# Editing a minibinder against RsfS

The target is the ribosomal silencing factor RsfS from Pasteurellaceae.

Target sequence: MRERNVEQNLVEFLTKTLDDLKAQDILAIDVKGKSSITDTMILATGTSSRHVASTAERLITEAKQAGFEVFGDEGKAVADWIVVDFGQAIVHLLQSDSREMYQLEKLWA

Starting binder: MEEEIKEEAKKAFENEDYEKAIKILQEAIKNSPSRSYSLLLIRIAIEIGKKTDSYEEYLKILFQ

Structure prediction before any mutation:
């Protein structure tokens, strides 16, 4: 029987769920040794602030139903960039008119 | 105590005292590491970067 580590299962779940919710440009970035808070940053783009907000809420709900812990979230009030903390991964969900997606990869490189 | 620290930082940010907001959370993380402090600091740094067009500067500080 093959076993997967918890981080890999979490990242696969989050990526698939984001894709199912129609988030675009989904990218997982390994930040071990660069970040003190998590192992993987997952970037995804929503087409509007409404899409960003609904995707974050659905992601949180579905993660909890699948048995993953959610440690917190920030940014829902404006919803142009929401951060959701899953522990071993943090999801950054950004509105599509943000250029910072390319810059974020540079910051963690 | 944790809620008081986070409210103080949010209030400083709302008053546009960005250096104070960052300092409050950085000192809190140094004294008693917490995921909620770190997540709020990330959120505040994002907002400052948007408002000042100094994205790379503020986000780099968070991860050093």
């Amino acid at each position: 029987m093959r076993e997967r580590n918890v981080e890999q299962n979490l990242v696969e779940f989050l990526t698939k769920t984001l894709d199912d919710l129609k988030a675009q440009d989904i990218l997982a970035i390994d930040v071990k040794g660069k970040s003190s808070i998590t192992d993987t940053m997952i970037l995804a783009t929503g087409t509007s602030s409404r899409h960003v907000a609904s995707t974050a809420e659905r992601l949180i709900t579905e993660a909890k139903q699948a048995g993953f812990e959610v440690f917190g979230d920030e940014g829902k009030a404006v919803a142009d960039w929401i951060v959701v903390d899953f522990g071993q991964a943090i999801v950054h969900l950004l509105q599509s008119d943000s250029r910072e997606m390319y810059q974020l990869e540079k910051l963690w490189a | 105590m944790e809620e008081e620290i986070k409210e103080e930082a949010k209030k400083a940010f709302e008053n546009e005292d960005y250096e104070k907001a960052i300092k409050i959370l950085q000192e809190a993380i140094k004294n008693s590491p917490s995921r909620s402090y770190s997540l709020l600091l990330i959120r505040i740094a994002i907002e400052i970067g948007k408002k000042t067009d100094s994205y790379e500067e503020y986000l780099k500080i968070l991860f050093q």

All the structures and outcomes that follow are computed predictions, not measurements.

## L59F

Say we engineer L59F into the binder: gain, loss, or no real change in binding? No real change is predicted. Binder L59, in helix 4, rests against target L107, and the larger phenylalanine also reaches target W81 and L104. Covering more of this hydrophobic surface brings no evident benefit, so the starting design remains the running best.

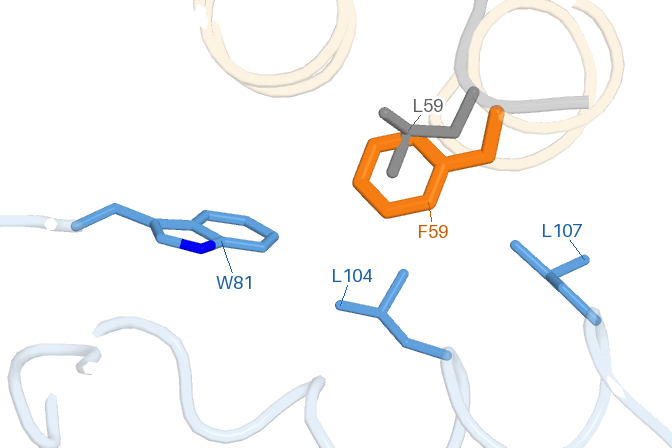
L59F beside target W81, L104 and L107, with the old side chain gray, the new one orange and target residues blue. These views use one predicted model apiece and draw its polar contacts as dashes; the text counts only contacts that most of the models share.

## L40K

Does L40K weaken or strengthen binding to the target? It weakens predicted binding. Binder L40, in helix 3, only grazes target E74. A lysine might seem a natural partner for that carboxylate, yet the design cannot be placed reliably on the target, leaving no new contacts to explain the loss. Leucine stays.

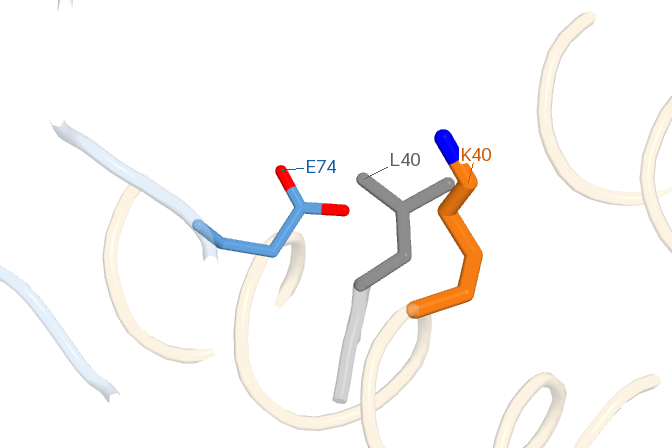
L40K beside target E74.

## L59T

Does L59T reduce binding? No, predicted binding holds. The smaller threonine only brushes target L107, where leucine sits snugly, while binder K50 picks up contact with target Y102. Position 59 appears to tolerate both larger and smaller side chains, and the running best is unchanged.

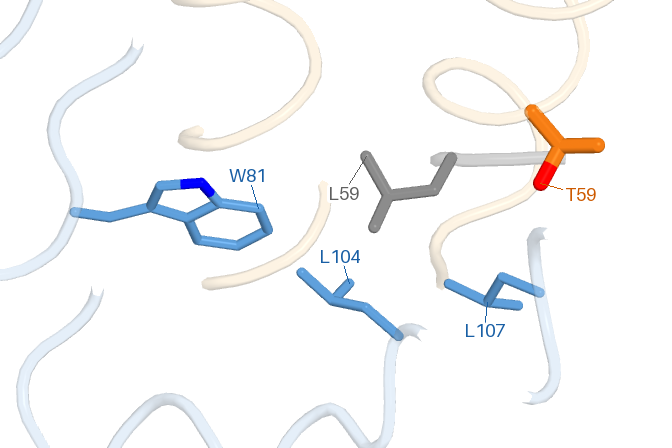
L59T with target W81, L104 and L107.

## R35Q, S38R and K50M

Suppose someone swaps in R35Q, S38R and K50M: is that an upgrade for binding? No, a large predicted downgrade, and the edits are dropped. All three lie in helix 3. In the running best, binder R35 forms a salt bridge with target D85, hydrogen-bonds to the backbone of target I37 and G87, and lies against target F71 and G87. Binder S38 sits against target I37, and binder K50 pairs with target D80.

The edited design has no dependable placement. Removing the charges behind those salt bridges could be costly, as could forcing arginine into a serine's space, but these effects cannot be separated here.

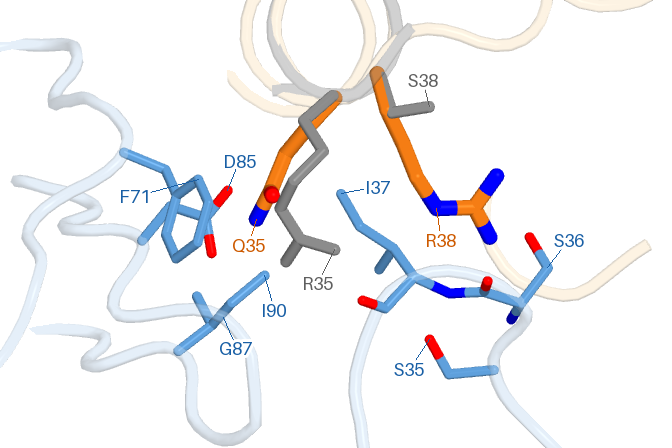
R35Q and S38R laid onto the earlier design's pose, near target I37, F71, D85 and G87.

## R35H

How does R35H affect the thermodynamic favourability of binding? As computed, it is essentially unaffected. Histidine gives up arginine's salt bridge and its hydrogen bonds to the target backbone, but stays against target F71 and hydrogen-bonds to target D85. Elsewhere, binder L39 loses target V83 and binder R43 loses target G75, while binder E47 escapes the like charge of target D80. A polar link to D85 alongside packing on F71 may be enough at this position. The running best keeps arginine.

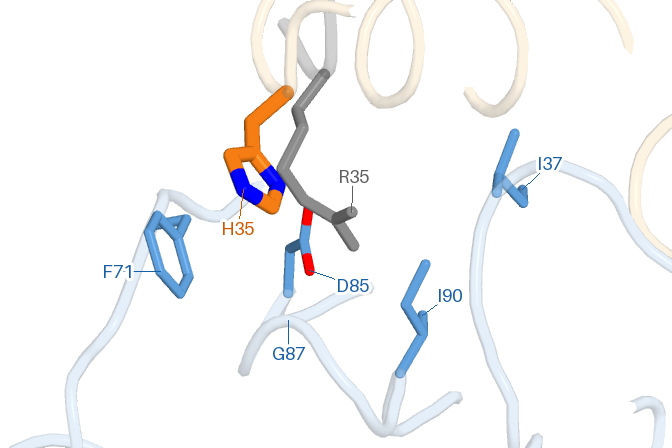
R35H among target I37, F71, D85, G87 and I90.

## L39F

Is binding worse or better with L39F? Worse, in the prediction. Binder L39, in helix 3, nestles among target G72, D73, E74, V83 and D85, all on strands. With phenylalanine, the binder's position becomes uncertain. A rigid ring may be too bulky for a surface that accommodates leucine, and the edit is left behind.

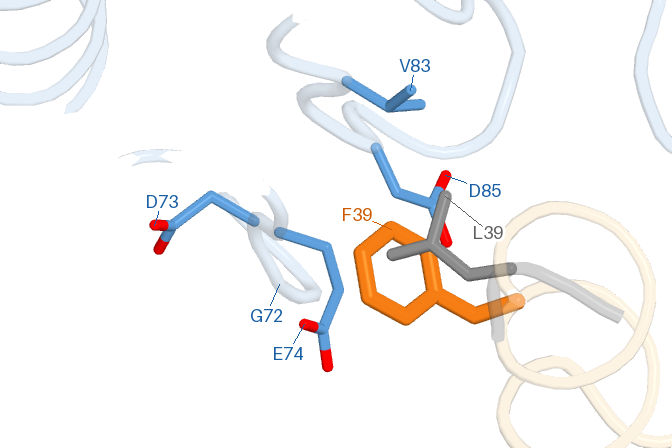
L39F with target G72, D73, E74, V83 and D85.

## L39H, E56H and L59E

Say we build in L39H, E56H and L59E: gain, loss, or no real change? A predicted loss, so the running best stands. These edits replace the leucine on the target's strands and the helix 4 residues that lean on target L107, and no trustworthy arrangement emerges. Another ring at position 39 is a plausible cause, but so is a new charge at position 59 beside a hydrophobic partner.

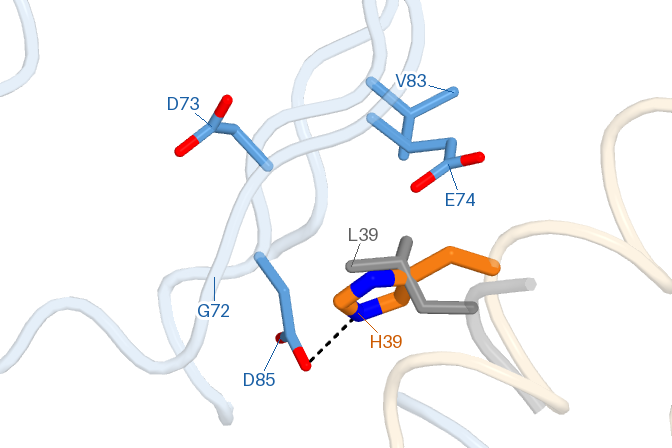
L39H with target G72, D73, E74, V83 and D85.

## F63E

Does F63E weaken or strengthen binding? Neither; it is predicted to stay steady. Binder F63, in the C-terminal tail, lies against target M41 and W108. Glutamate leaves both and just skims target K34, and the binder shifts on the target. That aromatic packing seems dispensable, though the shift may compensate for its loss. The edit is not kept.

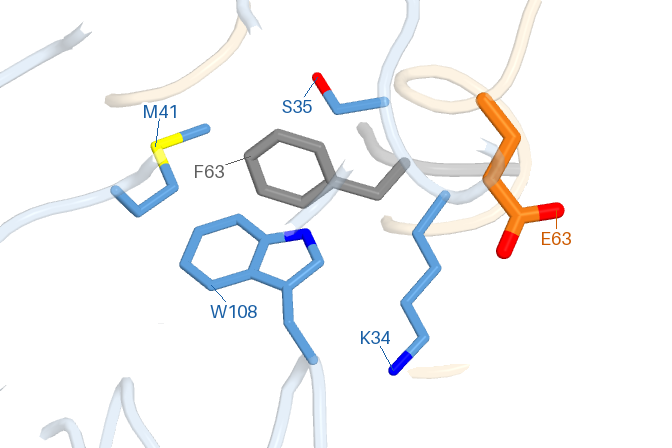
F63E near target K34, S35, M41 and W108.

## R43K

Does R43K reduce binding? No, it increases predicted binding, and this design becomes the running best. Binder R43, in helix 3, contacts target E74 and G75 and hydrogen-bonds to the backbone of target W81. Lysine keeps that bond and the E74 contact, while trading G75 for packing against target W81 and V83.

The binder also repositions. Its K6 and K10, in helix 1, form salt bridges with target E74, and its L39 exchanges target G72 for I90. Target D80 loses both its salt bridge to binder K50 and its unfavourable closeness to binder E47. The slimmer lysine may allow a better overall seating, with benefits beyond the edited residue.

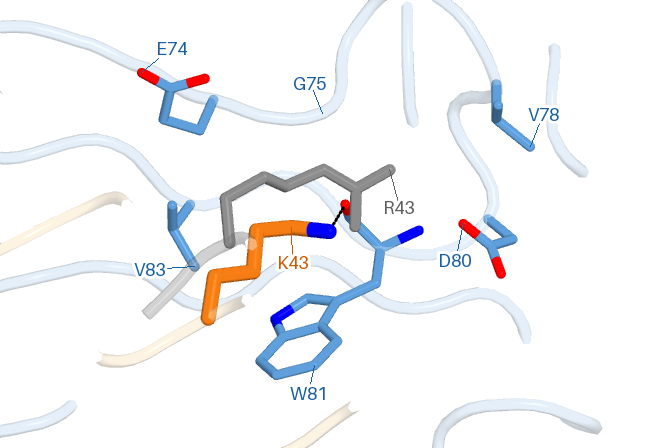
R43K among target E74, G75, D80, W81 and V83.

## M1G, Y55R and L59T

Suppose we swap in M1G, Y55R and L59T: is that an upgrade? Yes, a predicted upgrade, and all three join R43K in the running best. In helix 4, binder Y55 hardly reaches target Y102, whereas arginine hydrogen-bonds to the backbone of target Y102 and Q103. Binder T59 settles against target L107, which leucine only grazes in the repositioned binder. Position 1 makes no lasting target contact either way, and binder K50 loses a hydrogen bond to the backbone of target M101.

Arginine's long reach and hydrogen-bond donors suit exposed backbone carbonyls, but with the edits made together, none can take the credit alone.

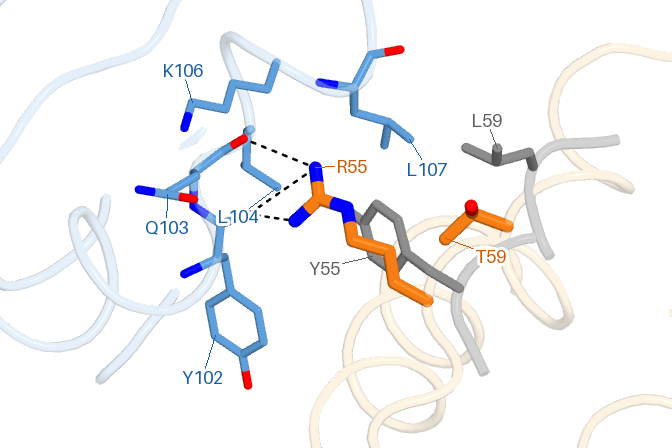
Y55R and L59T beside target Y102, Q103, L104, K106 and L107.

## K23S

What does K23S do to the thermodynamic favourability of binding? It is predicted to stay about the same. Position 23 lies in binder helix 2, where neither lysine nor serine makes a persistent contact with the target, so little effect is unsurprising. The running best retains lysine.

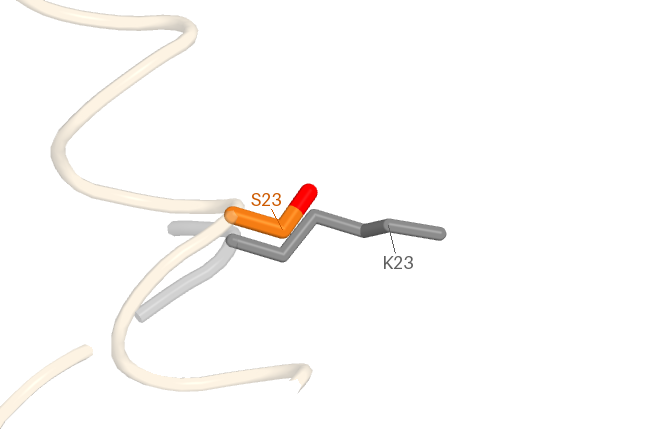
K23S, with no target residue close enough to be drawn.

## F63L

Is binding worse or better with F63L? Neither; modelled binding is about unchanged. Binder F63 now rests on target K34, L107 and W108, while leucine manages only a light touch on K34. As with glutamate earlier, losing the ring costs little, which suggests that a well-packed residue need not be an essential one. Phenylalanine stays.

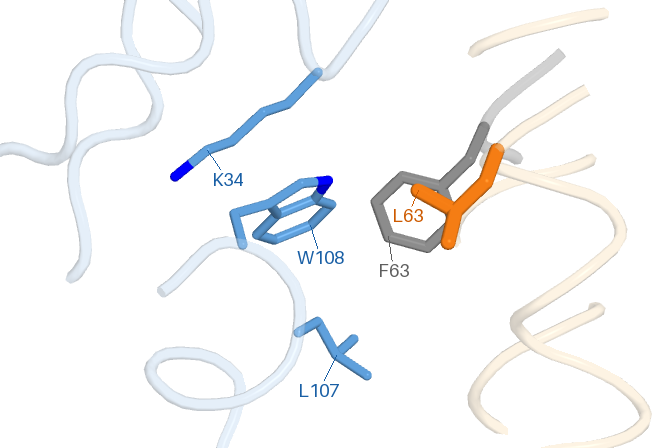
F63L near target K34, L107 and W108.

## K43M, F63I and Q64N

Say we introduce K43M, F63I and Q64N: gain, loss, or no real change? A large predicted loss, and the design is set aside. Methionine at binder position 43 lies against target E74, W81 and V83, but lacks lysine's charge and cannot donate its hydrogen bond to the W81 backbone. In the tail, isoleucine leaves target L107 and W108 and only grazes K34. The backbone of binder N64 hydrogen-bonds to target S36, which glutamine scarcely reaches.

Since other replacements of F63 are tolerated, losing lysine's amino group is a reasonable suspect, though this design does not isolate it.

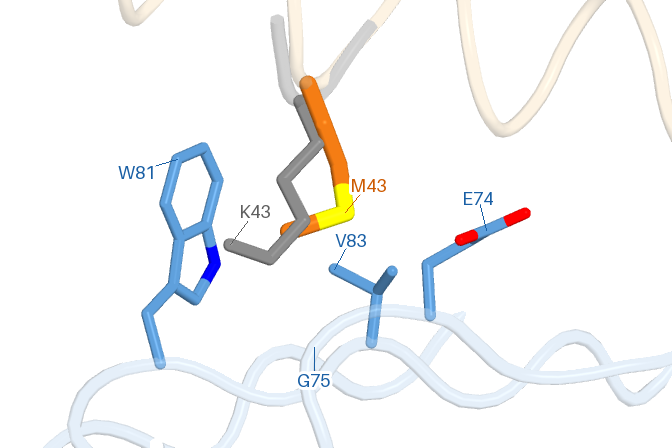
K43M with target E74, G75, W81 and V83.

## L62V

Does L62V weaken or strengthen binding? Neither; the prediction is steady. In helix 4, binder L62 makes glancing contact with target K34, and valine makes similarly faint contact with target W108. Exchanging one marginal contact for another seems to matter little, and the running best keeps leucine.

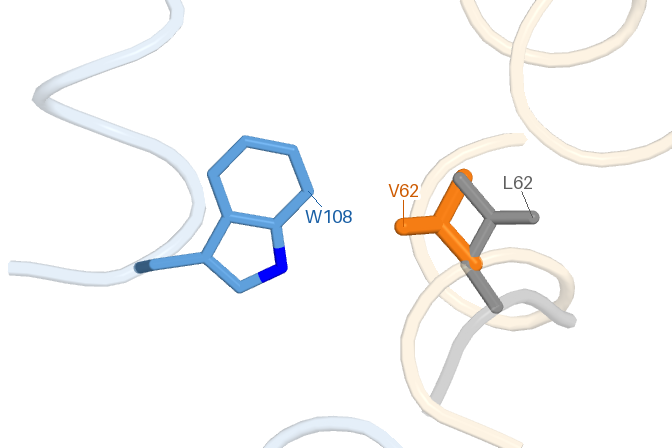
L62V beside target W108.

## K10L, K43R and K50E

Do K10L, K43R and K50E reduce binding? Yes, they reduce predicted binding sharply, and none is kept. K10L removes a salt bridge to target E74. K43R reverses the earlier favourable edit beside target W81, and K50E puts a negative charge where lysine lies along target M101 and Y102. Any of these could contribute, and the modelled complex is too uncertain to show what replaces the old contacts.

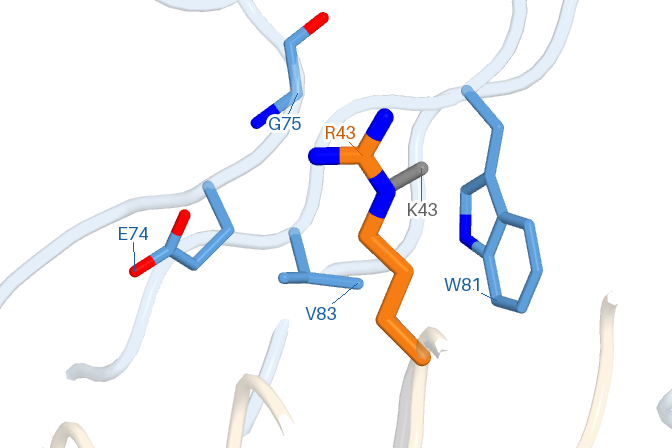
K43R laid onto the earlier design's pose, near target E74, G75, W81 and V83.

## R35L

Suppose someone swaps in R35L: is that an upgrade? No, a steep predicted downgrade, with no reliable bound arrangement. A leucine side chain can neither pair with target D85 nor hydrogen-bond to the backbone of target I37 and G87, as arginine does. Since histidine is tolerated in the starting design, the likely need here is a suitably placed polar link to D85. Arginine stays.

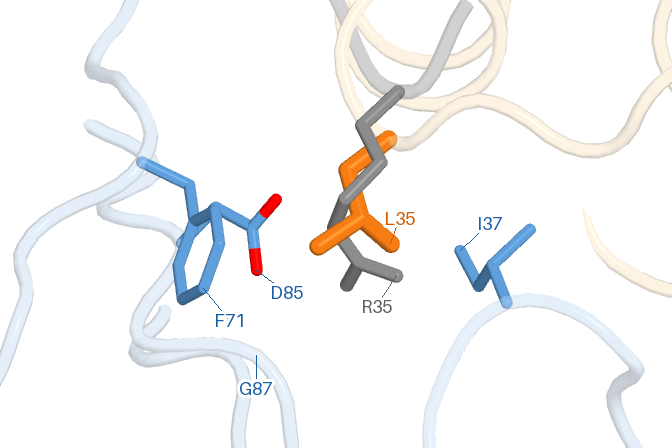
R35L among target I37, F71, D85 and G87.

## L40R

How is the thermodynamic favourability of binding affected by L40R? It is predicted to go far down. Binder L40 now sits against target E74, and with arginine the binder finds no convincing position, echoing L40K. Target E74 already has binder K6, K10 and K43 around it, so another positive charge may crowd the site. That cannot fully explain L40K, which predates this arrangement, so leucine may also support the binder's own packing. The running best is unchanged.

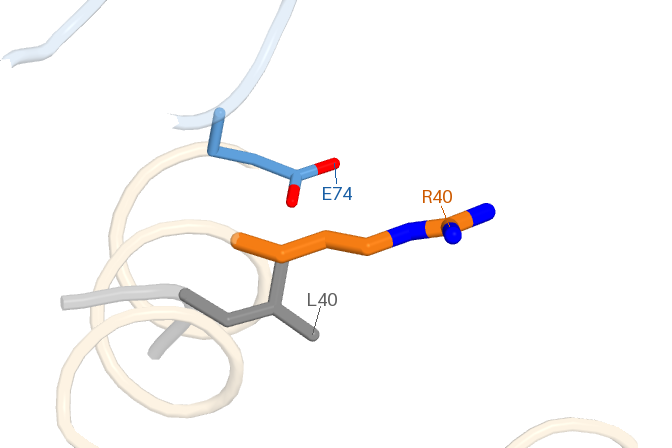
L40R beside target E74.

## Q64N

Is binding worse or better with Q64N alone? Better, as predicted, and the edit enters the running best. At the binder's C terminus, glutamine only brushes target S36. Asparagine tucks against target K34 and S36 and hydrogen-bonds to the S36 backbone, while its own backbone bonds to that of K34. The shorter amide may let the tail lie closer to this target loop. Its earlier appearance alongside K43M and F63I shows how a useful edit can hide in a poor combination.

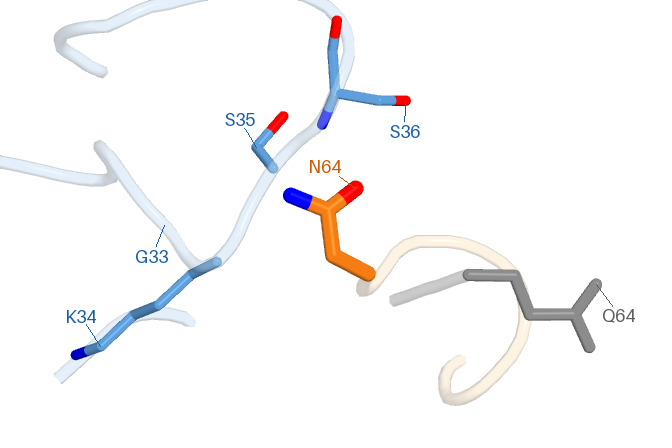
Q64N beside target G33, K34, S35 and S36.

## The design with M1G, R43K, Y55R, L59T and Q64N

The overall best design carries these five edits. It is predicted to bind far better than the start, with a confidently modelled interface.

Final sequence: GEEEIKEEAKKAFENEDYEKAIKILQEAIKNSPSRSYSLLLIKIAIEIGKKTDSREEYTKILFN

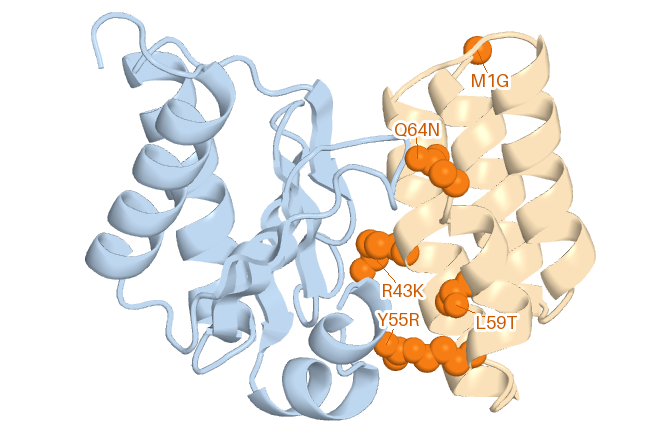
The whole final complex, with the target pale blue, the binder pale orange and side chains that differ from the start as orange spheres.

So what does RsfS want from a binder? The predictions favour an interface built around helix 3. Binder position 35 suits a polar partner for target D85, arginine or histidine, and position 39 suits leucine against the target's strands. Position 43 favours lysine over arginine, packing on target W81 while bonding to its backbone, in a pose where binder K6 and K10 pair with target E74.

Farther along, the predictions favour asparagine at position 64 against target K34 and S36. Binder R55, bonding to the backbone of target Y102 and Q103, and T59, against target L107, are supported only as part of a combination. Binder positions 23, 59, 62 and 63 tolerate the single edits tried.

The predictions argue against leucine at 35, a bulky ring at 39 and, less certainly, a side chain at 43 that cannot donate a hydrogen bond. They also favour keeping leucine at 40 over a positive charge, however inviting nearby target E74 looks.